Reshaping a minibinder against an Actinomycetes transcriptional regulator

The starting design is a helical minibinder of 66 residues that rests its second and third helices against a transcriptional regulator from Actinomycetes. The target sequence may be just one domain of that protein.

Target: MVLKRRQTYRDTLREIAAGDYGLITLRDAEALGVPAVEVRKLASRGFLERVGHGLYRDPTIPPSDMDQFAWAARAVGDDAYLMGESVLAMHNLGFVNPARITVGTPRRVWRALPAVIHAVTRKLPPDALTVEEGVAQTTIYQALIDCLPTVMTSRLRDAVTEAGRRGLLTKREQSALRARISRRSTEMTR

Starting design: ETKFEEALKEFFEELRKDGPPSVAKALQAYKKFRIKYGGFFSEEEREKLKKELQKFLKEIREEKKR

Predicted structure:
């Protein structure tokens, strides 16, 4: 019986890791019926690597180009989400290459974070948030709204067009974004 | 509808999406639930959803014995 429970725990942790770029949080493990002590035991035995506060990685999961985004969101917290140019960069939209990974969180983070992470305390309504490619993030629409103050007009237009082509924005969303981009450009030339 | 009822509806819709339910779908649905709604629920409500998720995983594992 104890052996069967450990096998079930390991199977659950593999499923979590497979769906999250090898990442396992203690909170997710506990929510799915795996005690935190079992995760820590696996880490102490070398089966998992600790990569943040309450955050582990299964090294048997192959690397992905998405690893940095997935890790950054999880490193900030269980309620954190990728936002802004980092959402665009993750989806290869608008040819953006931000120096830091911007992560929103509804609650202030009091612990130190790696310098590559730019954490922003920000609460968003549920319809602005989603999980895409296994990474918690804002919707593409919200990310483009968030980028209006800082990203070049041509890059925003390219991102809207390409996101529309991929079916990542509704026709209404595309029209709304193009109108806002044009209004910004008109105001800048006045 | 309450925020919890909306989250439950979305959770079960995600479970049924694109074919039969699976552990992978359950994890995806739970991840979406937490990011969209987790900050709005009482501890009792969060425990209820967690119990439903664990029950679903148990059912899937029992079906695999076939």
């Amino acid at each position: 019986m104890v052996l069967k429970r450990r096998q079930t725990y390991r199977d659950t942790l593999r499923e979590i890791a497979a769906g999250d770029y090898g990442l396992i949080t203690l909170r997710d493990a506990e929510a799915l019926g795996v005690p935190a002590v079992e995760v820590r035991k696996l880490a102490s035995r070398g089966f998992l690597e600790r990569v943040g506060h309450g955050l582990y990685r299964d090294p048997t999961i192959p690397p992905s180009d998405m690893d940095q985004f997935a890790w950054a969101a999880r490193a900030v917290g269980d309620d954190a989400y990728l936002m802004g140019e980092s959402v665009l960069a993750m989806h290869n939209l608008g040819f953006v290459n931000p120096a830091r990974i911007t992560v929103g969180t509804p609650r202030r983070v009091w612990r130190a974070l790696p310098a590559v992470i730019h954490a922003v305390t920000r609460k968003l309504p549920p319809d602005a948030l989603t999980v895409e490619e296994g990474v918690a993030q804002t919707t593409i629409y919200q990310a483009l709204i968030d980028c209006l103050p800082t990203v070049m007009t041509s890059r925003l237009r390219d991102a809207v067009t390409e996101a529309g082509r991929r079916g990542l924005l509704t026709k209404r969303e595309q029209s709304a974004l193009r109108a806002r981009i044009s209004r910004r450009s008109t105001e800048m030339t006045r | 509808e309450t925020k919890f009822e909306e989250a439950l509806k979305e959770f079960f819709e995600e479970l049924r999406k694109d074919g039969p339910p699976s552990v992978a779908k359950a994890l995806q649905a739970y991840k979406k639930f937490r990011i969209k709604y987790g900050g709005f629920f009482s501890e009792e409500e969060r425990e209820k959803l967690k119990k439903e998720l664990q029950k679903f995983l148990k059912e899937i594992r029992e079906e695999k014995k076939r």

The binder's second helix runs from target E15 and I16, past the acidic D20, D28, D78 and D79, to target P126 and L129. Its third helix covers target A31 and L32. All structures and binding changes here come from computer prediction, with nothing measured at the bench. Each round alters the working design, the best so far, and is judged against it.

What does A24Y, in the binder's second helix, do?

Result: Predicted affinity is essentially unchanged. The alanine only grazes target E15, while the tyrosine lies against target G19. Binder R34 meanwhile loses its salt bridge to target D28 and its hydrogen bond to the target D78 backbone, perhaps offsetting any gain. The alanine stays.

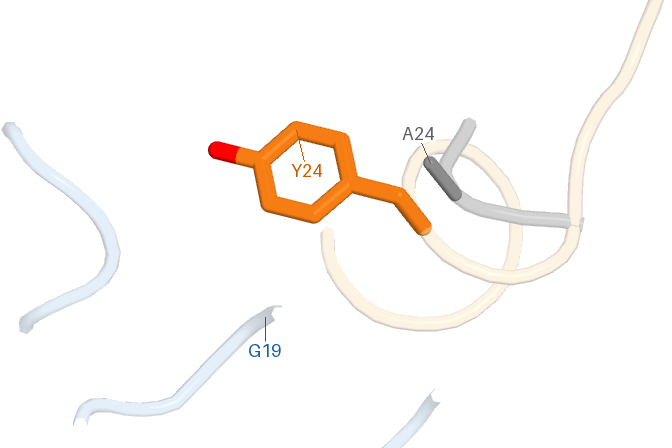
A24Y beside target G19, with the old side chain in gray, the new one in orange and target residues in blue. Each close-up shows one of several predicted models, with close polar atoms joined by dashes; the discussion ignores those that don't recur across predictions.

How does K50L, in the third helix, fare?

Result: The design is predicted to bind better. Like the lysine, the leucine touches target A31, but it also leans on target R27. An uncharged side chain probably suits both the alanine's methyl group and the arginine's hydrocarbon stem better than another positive charge does. K50L joins the working design.

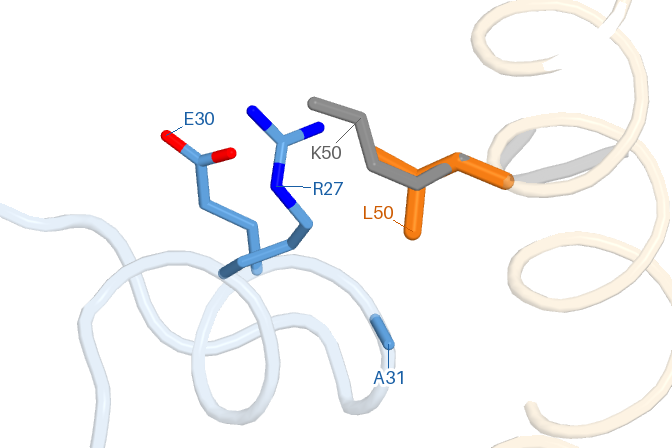
K50L near target R27, E30 and A31, with the old binder overlaid on the new pose.

What happens when R34E and R46A are made together?

Result: Computed binding goes down sharply, and the binder cannot be placed reliably. Binder R34 normally forms salt bridges with target D78 and D79, which a glutamate would be expected to repel. Binder R46 rests against target R107 despite their matching charges. The charge reversal is the likelier culprit, but the two effects cannot be separated. Both are dropped.

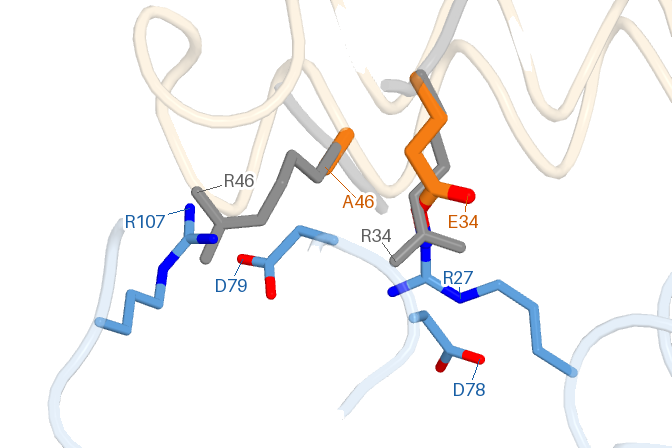
R34E and R46A with target R27, D78, D79 and R107.

Does V23I, early in the second helix, make a difference?

Result: The prediction is about level. The valine touches target E15 and L32, whereas the slightly larger isoleucine keeps only L32. The extra carbon seems to buy nothing, and the valine remains.

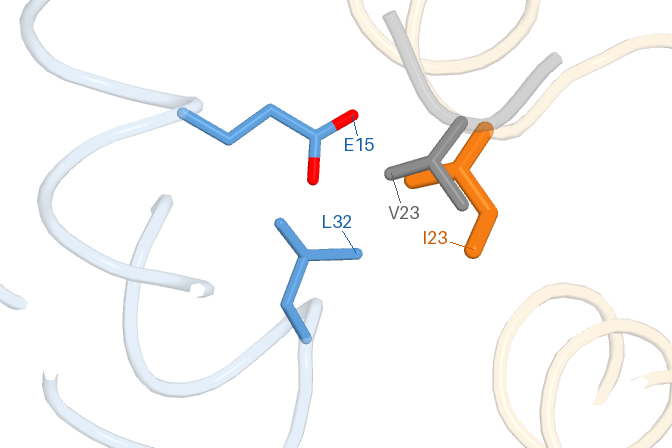
V23I near target E15 and L32.

What about F41Y, in the loop after the second helix?

Result: This variant comes out behind in the prediction. The phenylalanine hardly reaches target R107. The tyrosine hydrogen bonds to it, though through its backbone and not its new hydroxyl. Elsewhere, binder K32 loses target V131 while binder E43 gains a salt bridge to target R27. These contacts do not clearly explain the decline. F41 is retained.

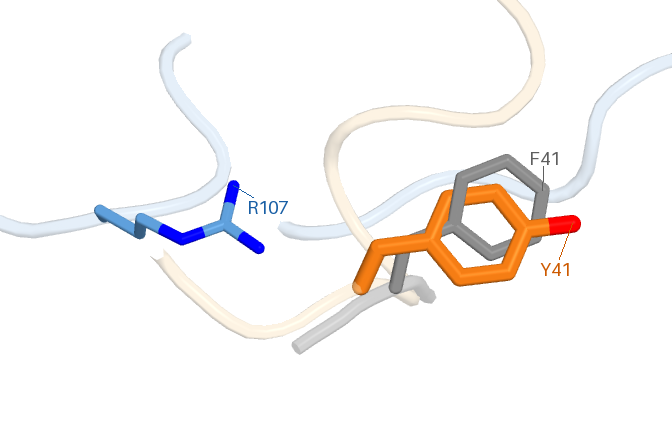
F41Y beside target R107.

What follows from R34K, which swaps one positive side chain for another?

Result: Predicted affinity decreases steeply. The arginine bridges target D78 and D79. The lysine pairs with target D28 and D78 instead and sits near the positive target R74, while binder K36 loses its hydrogen bonds to the target backbone. Charge alone appears insufficient, and arginine's broad, flat tip may be what spans the neighbouring aspartates. R34 stays.

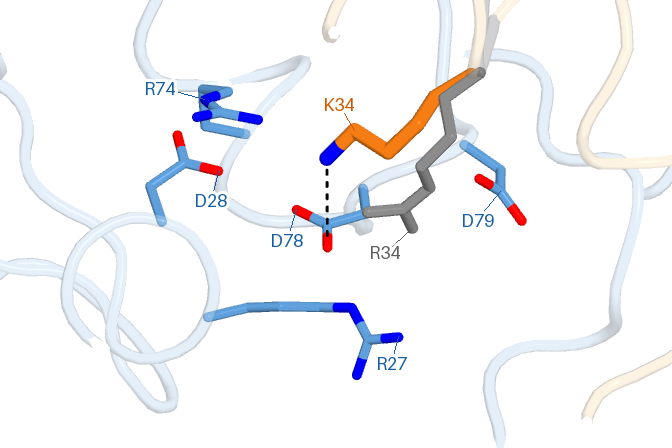
R34K among target R27, D28, R74, D78 and D79.

How does the third helix take Q54F?

Result: The binder is predicted to bind much worse. The glutamine hydrogen bonds to the backbone of target E30. The phenylalanine lies across target A31, L32 and G33 but cannot make that bond, and the added packing seems a poor substitute. The working design keeps Q54.

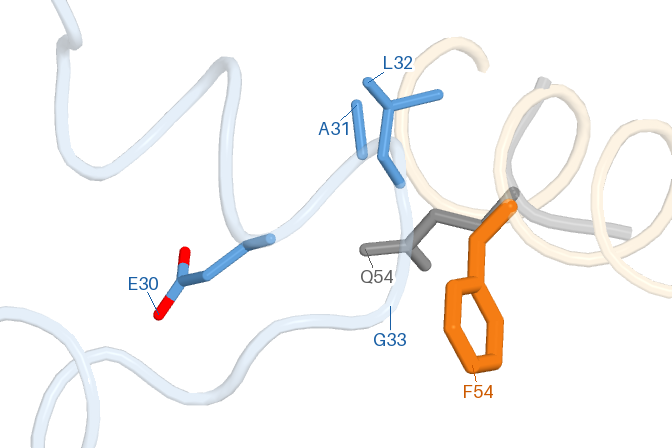
Q54F with target E30, A31, L32 and G33.

And L57Q, a turn further along?

Result: Computed binding goes down a long way. Both side chains touch target L32, so the likely difference is chemical: leucine against leucine shields greasy surface from water, while a polar amide is a poor partner there. The replacement is discarded.

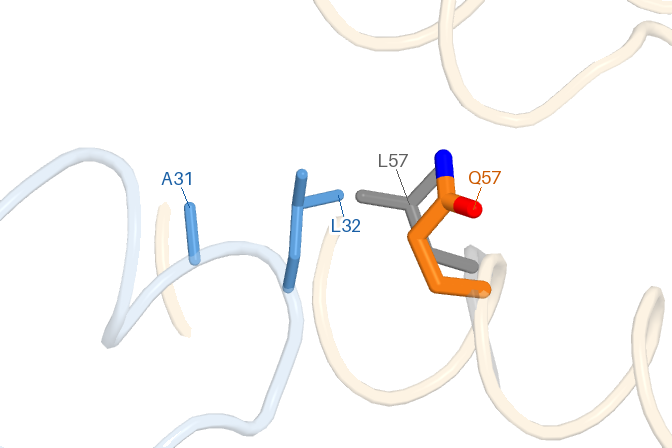
L57Q near target A31 and L32.

What is the effect of I35Q, in the second helix?

Result: The variant falls far behind in the prediction, with no dependable binding position. The isoleucine nestles among target D79, L129 and A136. Glutamine would put a polar group against the nonpolar L129 and A136, which plausibly accounts for the loss. It is not kept.

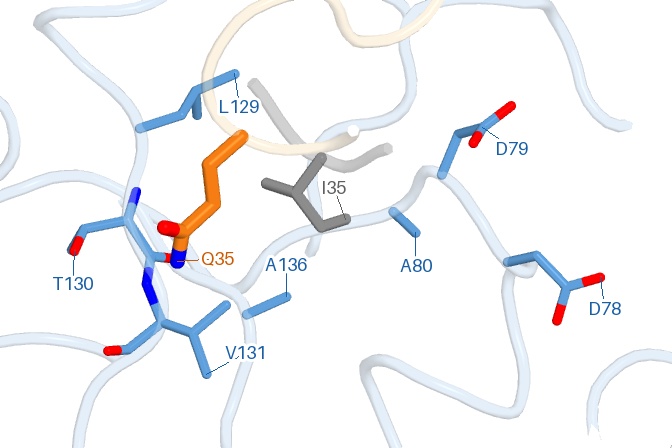
I35Q overlaid on the earlier design's pose, with target D79, L129, A136 and their neighbours.

What does I35L do at the same position?

Result: Predicted affinity increases. The leucine keeps target L129 and A136, gives up target D79 and reaches target Y81 and T130. It is as hydrophobic as isoleucine but branches further from the backbone, a shape that apparently fits this site better. I35L is carried forward.

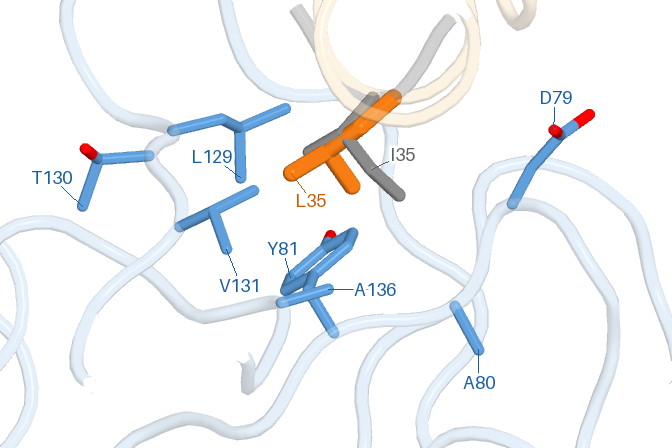
I35L among target D79, Y81, L129, T130 and A136.

How do V23W and G39A, at opposite ends of the second helix, fare as a pair?

Result: Together they are predicted to bind far worse. The tryptophan keeps the valine's contact with target E15 but trades target L32 for T12. The glycine's backbone hydrogen bond to target K123 gives way to alanine packing against target P106 and K123. Added bulk at either end could shift the helix, so neither replacement can be singled out. Both are set aside.

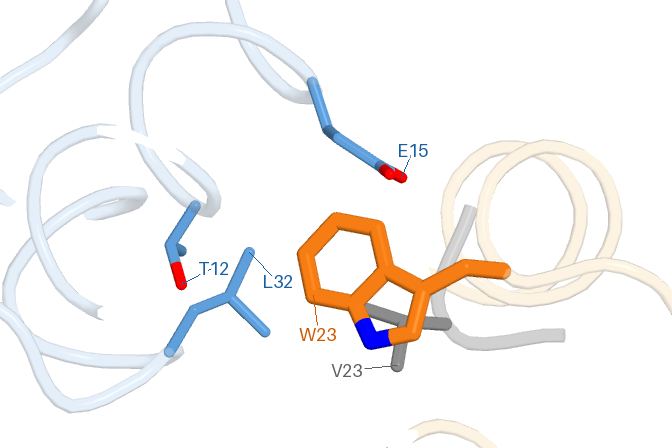
V23W near target T12, E15 and L32.

What comes of Q28Y, partway along the second helix?

Result: Computed binding goes down markedly. The glutamine hydrogen bonds to the backbone of target G19, while the tyrosine bonds to that of target V131. Binder L27 and K31 also lose touch with target D28, and binder K36 loses its bond to target P126, suggesting that the ring disturbs how the helix sits. Q28 remains.

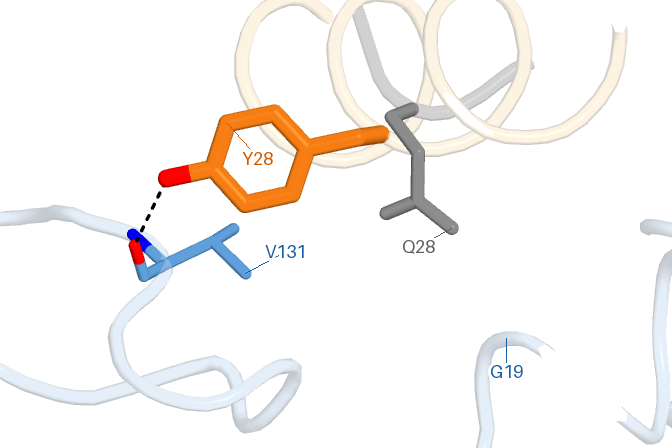
Q28Y with target G19 and V131.

Does F40V, at the end of the second helix, matter?

Result: Predicted affinity decreases greatly. The phenylalanine only brushes target L124, P125 and P126, and the valine has no lasting hold on the target. So little direct contact hardly explains the drop. The ring may brace this end of the binder, since binder K36 again loses its bond to target P126. F40 stays.

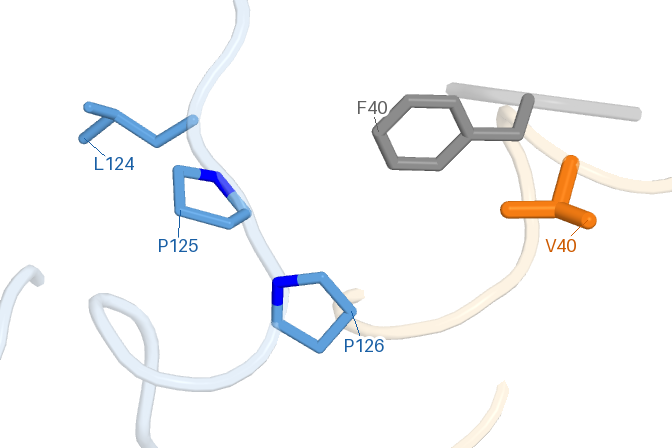
F40V near target L124, P125 and P126.

What if A24Y is combined with L27F?

Result: The pair comes out ahead in the prediction. The tyrosine leaves the alanine's contacts with target E15 and settles on target G19. The phenylalanine meets the same target residues as the leucine, I16, D28 and L32, and may fill the space between them more fully. A24Y alone was neutral, which hints at L27F, but that was in an earlier design and L27F is never tried alone. Both enter the working design.

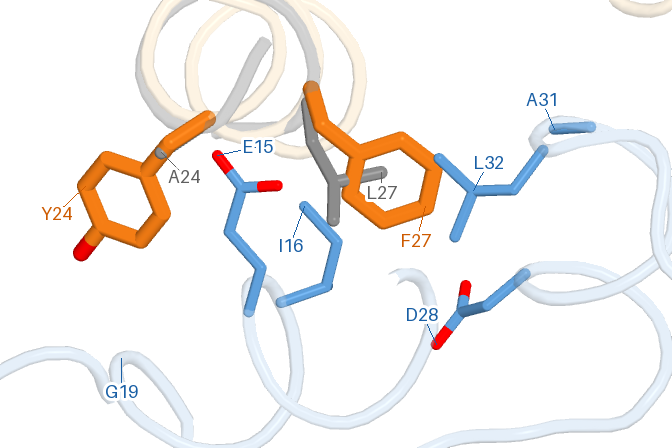
L27F and A24Y with target E15, I16, G19, D28 and L32.

What do the adjacent replacements L35E and K36V bring?

Result: Computed binding plunges, and no trustworthy complex emerges. Glutamate would bring a charge into the leucine's site among target Y81, L129, T130 and A136, close to the acidic target D79. Valine cannot reproduce the lysine's side-chain hydrogen bonds to the backbone of target P126 and L129. Either could be responsible, and neither is kept.

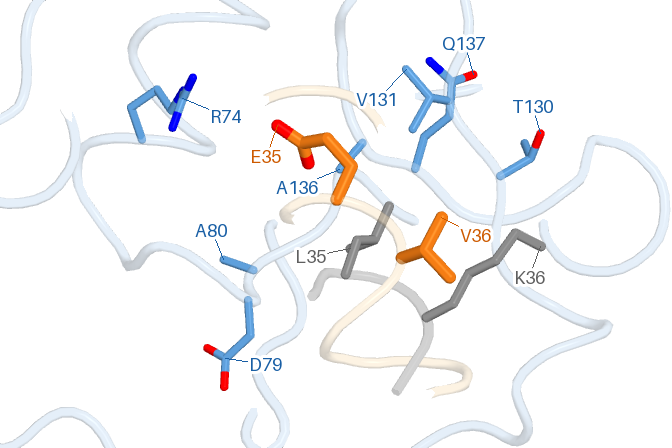
L35E and K36V with target D79, T130, V131, A136 and nearby residues.

Where does L53F, in the third helix, leave the design?

Result: It is predicted to bind better. The leucine scarcely meets target A31, whereas the phenylalanine rests against it, and binder Y30 regains contact with the same alanine. The larger ring probably closes a gap over this small side chain. L53F is kept.

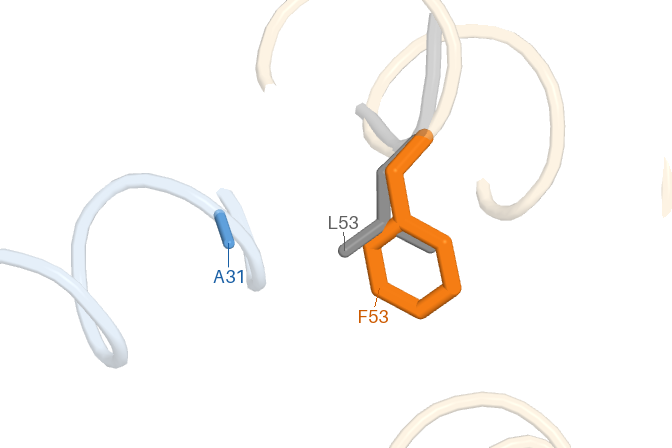
L53F beside target A31.

The best design overall carries A24Y, L27F, I35L, K50L and L53F. It is predicted to bind far better than the start, with a confidently modelled interface.

Final design: ETKFEEALKEFFEELRKDGPPSVYKAFQAYKKFRLKYGGFFSEEEREKLLKEFQKFLKEIREEKKR

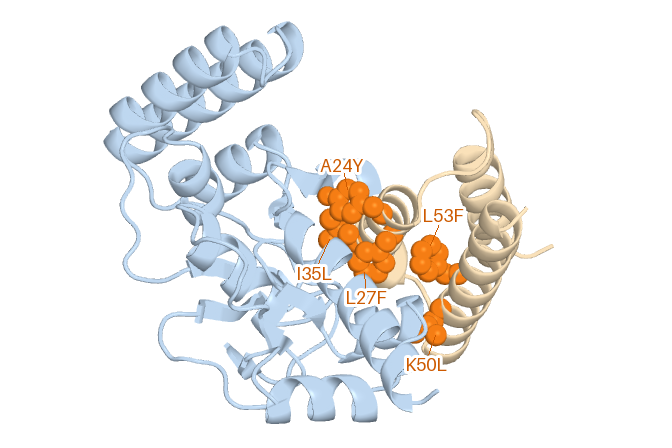
The whole final complex, with the target in pale blue, the binder in pale orange and the side chains that differ from the start as orange spheres.

For this target, the predictions favor hydrophobic cover in two places. The surface around target I16, A31 and L32 suits binder L50, F53 and L57, along with F27, which arrived together with Y24. The site formed by target Y81, L129, T130 and A136 prefers leucine at binder position 35 over isoleucine, and much prefers either to glutamine.

The predictions also favor specific polar partners: arginine at binder 34 for target D28, D78 and D79, and glutamine at binder 54 for the target E30 backbone. Binder K36, which bonds to the backbone of target P126 and L129, looks worth preserving, although it is never changed alone. So do binder Q28 and F40, despite their modest direct contact.

The changes to avoid are polar side chains at binder 35 and 57, lysine or probably any acid at 34, a small side chain at 40, tyrosine at 41, and added bulk at 23 and 39 together. Aromatic rings are favored where they appear to fill space over nonpolar surface, and disfavored where they replace a glutamine bonded to the target's backbone.